The target was nitrite reductase from Brevibacillus. Its binding site spanned strands and adjoining loops, with a hydrophobic patch bordered by charged side chains.

Target sequence: MGEFTKTITIGQVEEFPVQLGRVVQVGEERICVFRLLDGSMYALEDKSPYRGGPISEGIVSGKYVYDPLYDWKICLESGQVQEPDTGQVKIYQLQVIGDIVTVNME

Starting minibinder, 70 residues: NNLSPSERVEIEAELEELAEELIAPLADFAEIDAMYNRNPGALTREVRRERRKAIRAVVKLKRQIVKLLQ

In silico complex, binder last:
């Protein structure tokens, strides 16, 4: 069972600029958090599957982010790299309760 | 925070200049992004290189903006 998952408060919604990635350090993990124009929020590891570029510095377009060093398109919802490229980025579940943002550190 | 009025004016002017500089590379990126979304199979090596160039131009300007806001 997953009843013993660890959740961490990472801040308030207003601390996350719209359309810009913000890195949060949680233990040893660098997590990039995106807040989109529609108010949705996503969290991914801040490391591109291709050569480790910092995803937080990439360009958001819709529910995707483009790798800042290369042009790999990564789905913010699933972490899946879009064709013609391949790869997977670890995603984290976020919860927003009121204005408090928490991340599940499974 | 705690910037003098003249420091605040200088930062705001730099942000406005950077915002103007973003227009062309963002338009370049958006055009290629729209083409890719319509037809992913048309992404040639040359089109990918142009997209990468536009992305890097935007990222460079974003880094300058982030620096000013710190």
């Amino acid at each position: 069972m997953g009843e013993f998952t660890k959740t961490i408060t990472i801040g308030q919604v207003e601390e996350f600029p719209v359309q810009l990635g913000r890195v949060v350090q949680v233990g040893e993990e660098r997590i990039c958090v995106f807040r989109l124009l529609d108010g949705s929020m996503y969290a991914l590891e801040d490391k591109s599957p291709y050569r480790g570029g910092p995803i937080s510095e990439g360009i958001v377009s819709g529910k995707y982010v483009y790798d800042p060093l290369y042009d790999w398109k990564i789905c913010l919802e699933s972490g899946q790299v879009q064709e013609p490229d391949t790869g997977q980025v670890k995603i984290y579940q976020l919860q927003v309760i009121g204005d408090i943002v928490t991340v599940n550190m499974e | 925070n705690n910037l003098s009025p003249s420091e605040r004016v200088e930062i705001e002017a730099e942000l406005e200049e950077l915002a103007e500089e973003l227009i062309a590379p963002l338009a370049d990126f958006a055009e290629i992004d729209a083409m890719y979304n319509r037809n992913p199979g048309a992404l040639t090596r040359e089109v990918r290189r142009e997209r990468r160039k536009a992305i890097r131009a935007v990222v460079k300007l974003k880094r300058q903006i982030v620096k000013l806001l710190q």

On the target, Ile59, Tyr66 and Pro68 formed the patch, and Glu57, Asp71, Lys73 and Asp85 lay around it. The binder covered this surface with two helices. All structures and effects on binding were computed rather than measured. Each mutant was made from, and compared with, the best design so far, called the template.

## Mutant 1: K62R

Lys62, in the binder's second helix, rested against target Leu20 and hydrogen-bonded to the Gly58 backbone. K62R was predicted to improve binding and was carried forward. Arginine kept only the Leu20 contact, while binder Arg48 gained packing against target Asp71 and binder Arg51 a hydrogen bond to target Tyr66. Other contacts were lost, so the source of the benefit was unclear.

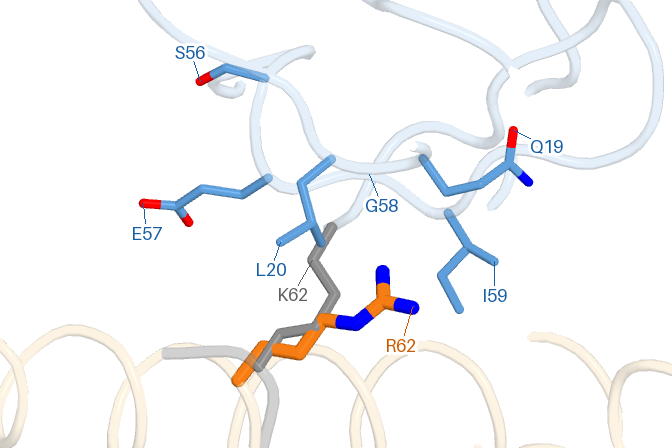
K62R near target Leu20, Glu57 and Gly58, with the old side chain gray, the new one orange and target residues blue. Here and below, any dashes link polar atoms that lie close in one sampled model; the text counts only contacts that most of the models share.

## Mutant 2: Y36K and R48K

Binder Tyr36, in the first helix, touched target Lys73 and hydrogen-bonded to the Glu83 backbone, while Arg48, in the second, formed salt bridges with target Asp71 and Asp85. Two lysines in their place were expected to reduce affinity sharply. No reliable binding mode emerged, and the effects of the two changes could not be separated.

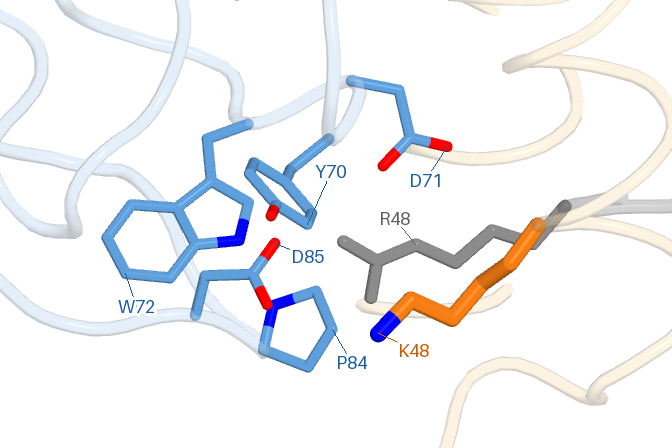
R48K beside target Asp71, Pro84 and Asp85.

## Mutant 3: Y36R

Y36R alone replaced the binder ring lying against target Lys73. It was predicted to impair binding severely, leaving the binder's placement uncertain. A positive charge may be repelled by Lys73, which would also fit the preceding mutant.

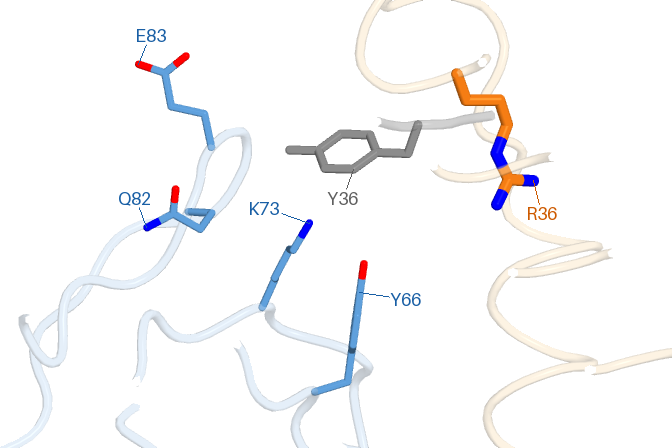
Y36R overlaid on the template's pose, near target Lys73 and Glu83.

## Mutant 4: D33G

Asp33, in the binder's first helix, hydrogen-bonded to target Ser61 and Tyr66 and paired with Lys73. Glycine was expected to reduce affinity greatly, and the complex could not be modelled with confidence. Losing the polar side chain probably mattered, although glycine also tends to destabilize helices.

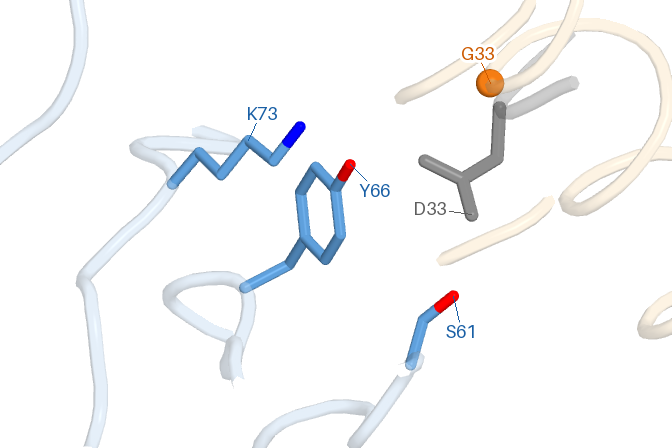
D33G opposite target Ser61, Tyr66 and Lys73.

## Mutant 5: R51V

From the second helix, binder Arg51 packed against and hydrogen-bonded to target Tyr66, and formed a salt bridge with Asp71. R51V was predicted to impair binding strongly. No dependable pose was found, plausibly because valine has neither the reach nor the charge for these interactions.

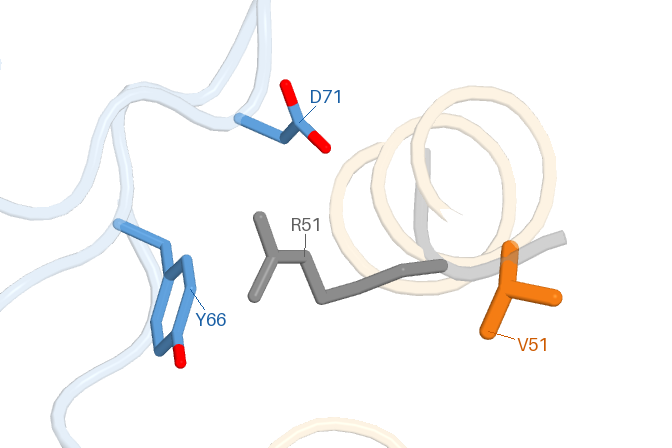
R51V superimposed on the template's pose, with target Tyr66 and Asp71.

## Mutant 6: D33L

D33L put a similarly sized hydrocarbon in place of the binder carboxylate facing target Ser61, Tyr66 and Lys73. The change was expected to reduce affinity markedly, and the binder's position was unresolved. Since leucine favors helices, missing polar contacts offered a better common explanation for D33G and D33L than helix instability.

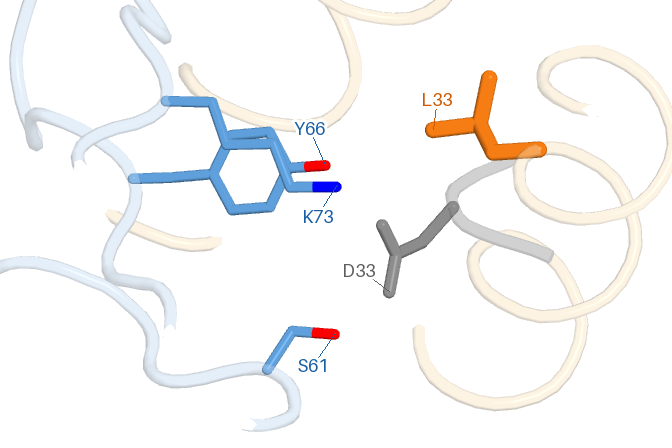
D33L on the template's pose, beside target Ser61, Tyr66 and Lys73.

## Mutant 7: D33Y and R51H

Binder Asp33 and Arg51 both hydrogen-bonded to target Tyr66, and each made a salt bridge. Exchanging them for tyrosine and histidine was predicted to impair binding severely. No credible complex resulted, and either change might have sufficed, given the earlier mutants at these positions.

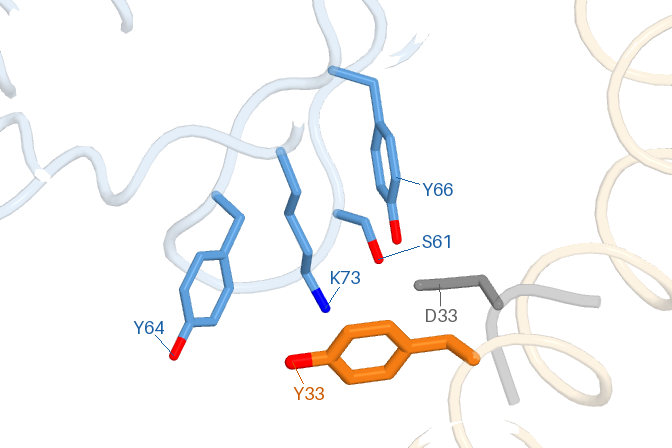
D33Y overlaid on the template's pose, among target Ser61, Tyr64, Tyr66 and Lys73.

## Mutant 8: D28K

Asp28, in the binder's first helix, had no lasting contact with the target. Reversing its charge was expected to enhance affinity, and this mutant became the template. Lys28 likewise found no partner, though binder Val59 regained a contact with target Glu57. The contacts explained little, but a less negative binder may suit this acidic site.

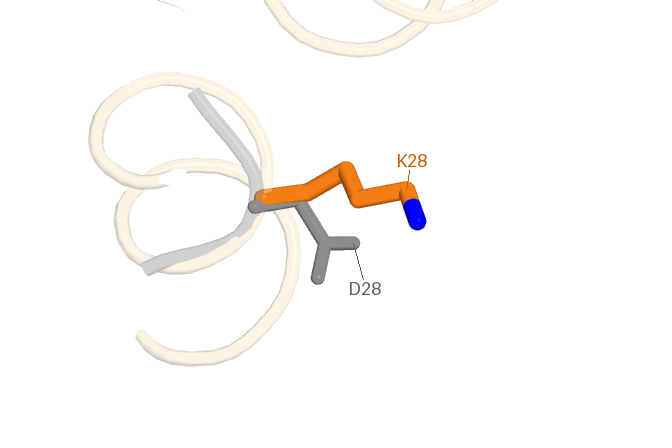
D28K, with no target residue near enough to be drawn.

## Mutant 9: N37W and I55M

Binder Asn37, in the first helix, hydrogen-bonded to target Lys73, while Ile55, in the second, sat against target Ile59, Tyr66, Pro68 and Asp71. Together, N37W and I55M were predicted to impair binding greatly. Trp37 leaned on target Lys73, and Met55 traded target Asp71 for Gly58. The binder shifted, its Asp33 and Tyr36 both losing hold of Lys73, perhaps because one or both new side chains fitted poorly.

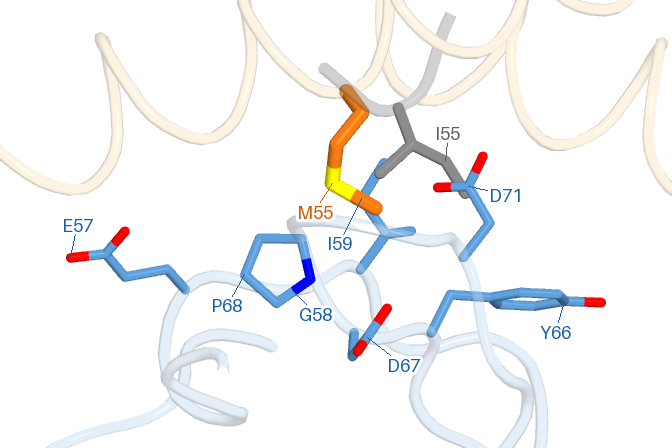
I55M among target Gly58, Ile59, Tyr66, Pro68 and Asp71.

## Mutant 10: F29I

Phe29, in the binder's first helix, covered target Ile59, Ser61 and Tyr66. Isoleucine was expected to reduce affinity steeply, and gave no well-defined complex. A smaller, branched side chain probably could not reproduce the ring's broad packing.

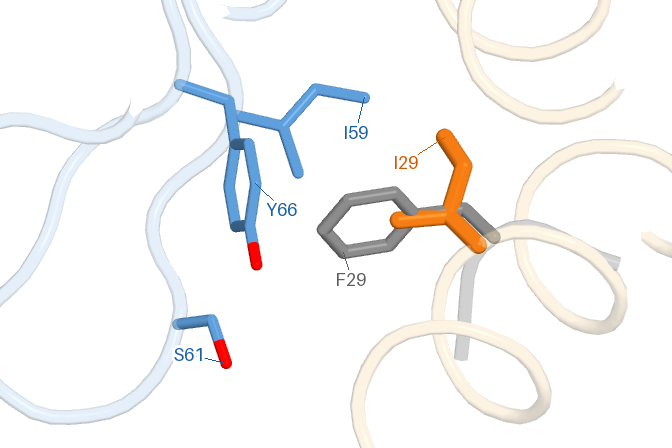
F29I on the template's pose, facing target Ile59, Ser61 and Tyr66.

## Mutant 11: Y36V and V59M

Binder Tyr36 contacted target Lys73 and Glu83, and Val59, in the second helix, touched target Glu57 and Pro68. The paired changes were predicted to improve binding, and both entered the template. Val36 made no persistent contact, whereas Met59 kept the old partners and also reached target Leu69. Binder Leu43 and Arg63 gained packing against target Pro84 and Glu57, respectively, and binder Asp33 lost its salt bridge. The added packing may have outweighed the losses, but neither change was tested alone.

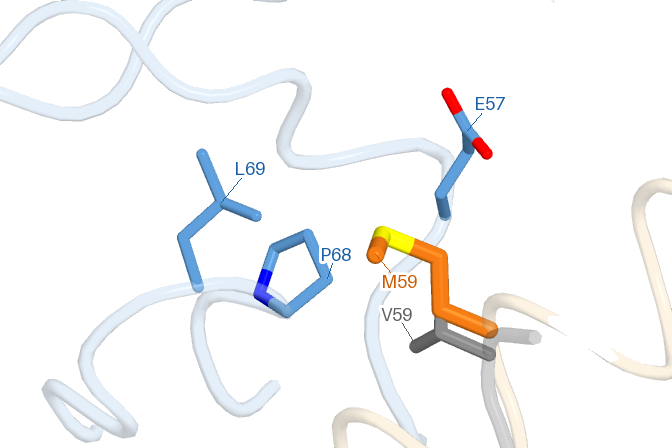
V59M beside target Glu57, Pro68 and Leu69.

## Mutant 12: N37E and R51Y

Binder Asn37 still hydrogen-bonded to target Lys73, and binder Arg51 engaged target Tyr66 and both the backbone and carboxylate of Asp71. This pair of changes was expected to reduce affinity drastically, and no trustworthy pose was obtained. Tyrosine's inability to form the salt bridge was a plausible cause, though this mutant did not isolate it.

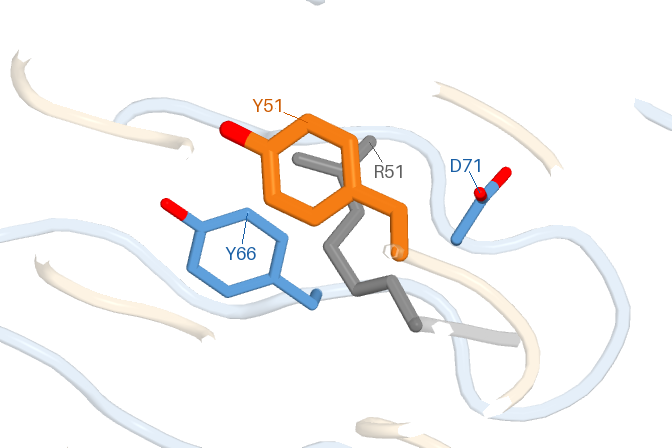
R51Y next to target Tyr66 and Asp71.

## Mutant 13: F29M and D33V

Binder Phe29 and Asp33, a helical turn apart, shared target Ser61 and Tyr66, with the ring also touching Ile59. Methionine and valine here were predicted to impair binding strongly. Both still touched Tyr66, and Met29 retained Ile59, but neither reached Ser61. The hydrogen bonds from binder positions 33 and 37 disappeared, which probably contributed.

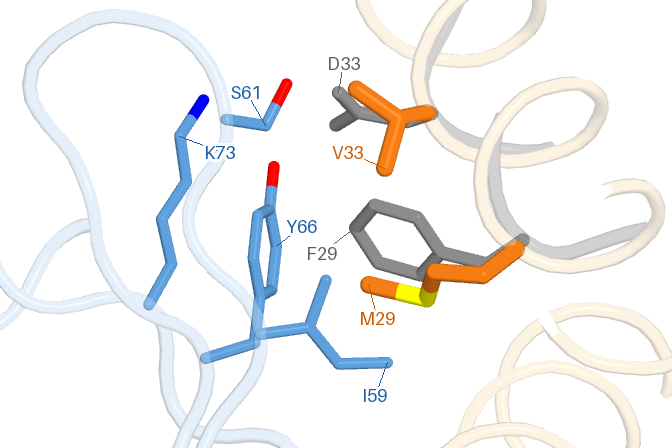
F29M and D33V against target Ile59, Ser61, Tyr66 and Lys73.

## Mutant 14: R48M

Binder Arg48 bridged target Asp71 and Asp85. R48M was expected to reduce affinity greatly, and the binder could not be placed reliably. Methionine is long but neutral, suggesting that charge mattered. The earlier lysine mutant hinted that arginine's forked tip might matter too, although it carried a second change.

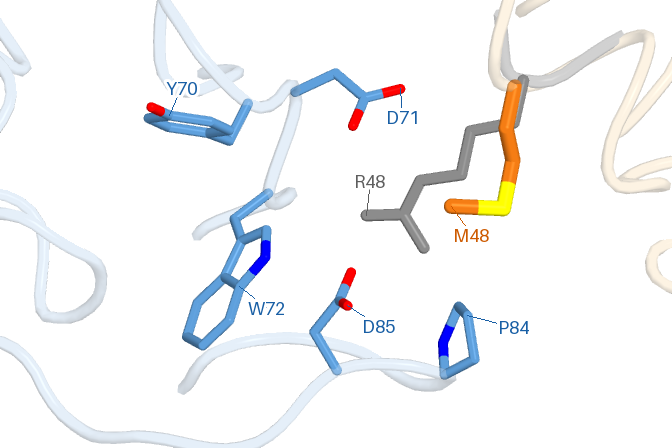
R48M superimposed on the template's pose, near target Asp71, Trp72 and Asp85.

## Mutant 15: F29M

F29M alone removed the binder ring covering target Ile59, Ser61 and Tyr66. It was predicted to impair binding severely, even without D33V. Met29 touched only Tyr66, and binder Asp33 and Asn37 lost their hydrogen bonds to target Ser61 and Lys73, respectively. The rigid ring may therefore have helped position its polar neighbors.

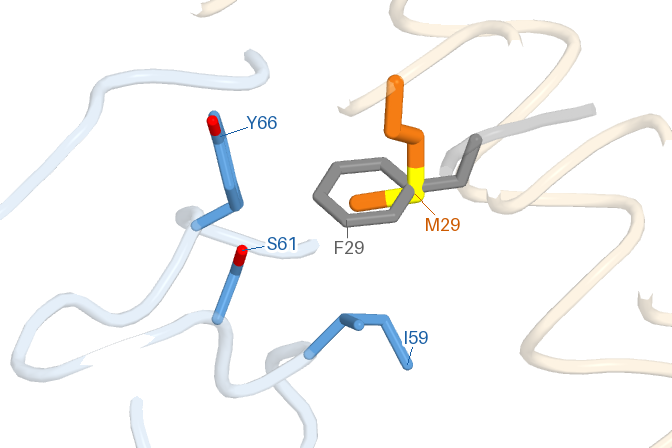
F29M facing target Ile59, Ser61 and Tyr66.

## Mutant 16: N37E

N37E placed an acid where binder Asn37 hydrogen-bonded to target Lys73. Predicted binding was essentially unchanged, and the template was retained. Despite its complementary charge, Glu37 formed no stable contact. The hydrogen bond thus seemed dispensable, pointing to R51Y as the main liability in mutant 12.

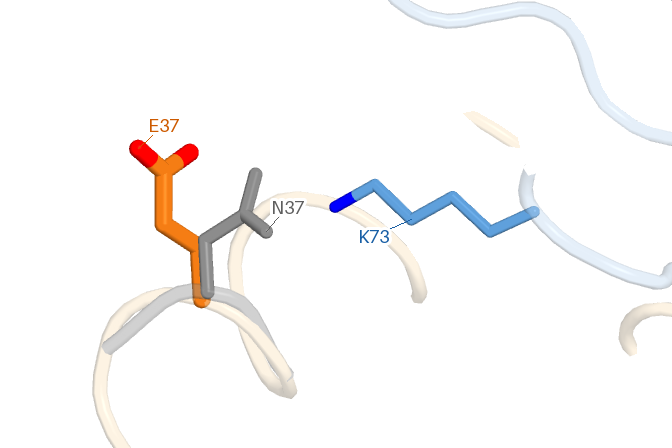
N37E near target Lys73.

## Mutant 17: R63Y

Arg63, in the binder's second helix, lay against target Glu57 and formed a salt bridge with it. R63Y was expected to reduce affinity. Tyr63 did not engage the target, and binder Arg52, Arg56 and Met59 each lost a packing contact, suggesting that the charge pair had helped seat this helix.

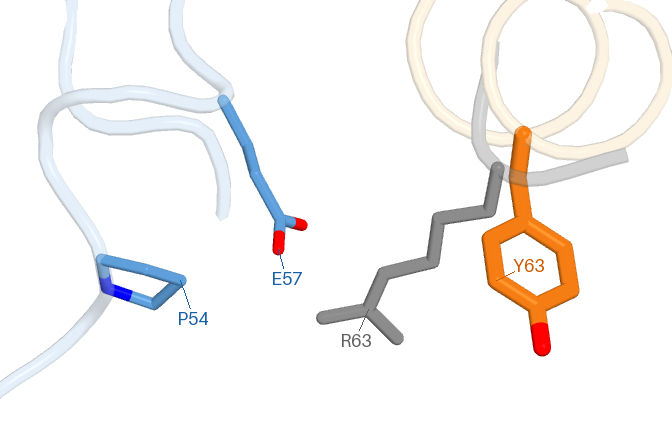
R63Y beside target Pro54 and Glu57.

## The resulting design

The best design carried K62R, D28K, Y36V and V59M. Together they were predicted to improve binding greatly over the start, with a confidently modelled interface.

Final sequence: NNLSPSERVEIEAELEELAEELIAPLAKFAEIDAMVNRNPGALTREVRRERRKAIRAVMKLRRQIVKLLQ

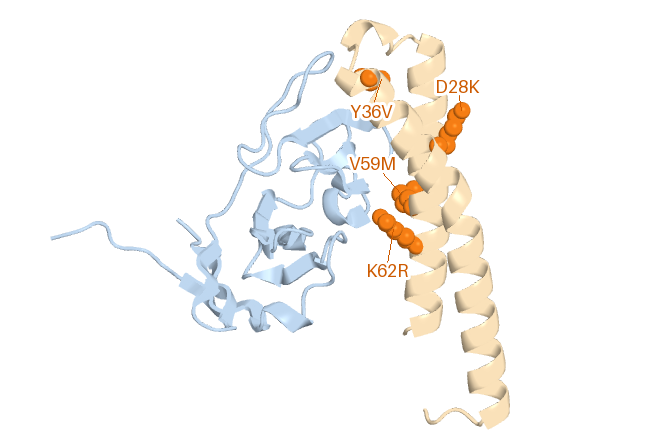
The final complex, with the target pale blue, the binder pale orange and side chains that differ from the start as orange spheres.

The predictions favored a binder that covered the target's hydrophobic patch with an aromatic ring at position 29 and aliphatic side chains at 55, 58 and 59, the last a methionine reaching target Leu69. Beside these, they favored aspartate at 33, hydrogen-bonded to target Ser61 and Tyr66, and arginines at 48, 51 and 63 to meet the target's acidic border. Binder Arg52, Arg56 and Arg62 extended the interface, although the first two were never varied.

Elsewhere on the binder, lysine was preferred to aspartate at 28, position 37 tolerated glutamate, and position 36 accepted valine alongside V59M. The predictions argued against aliphatic replacements for Phe29, removal of the carboxylate at 33, a positive charge at 36 near target Lys73, and loss of the arginines paired with target Glu57, Asp71 and Asp85.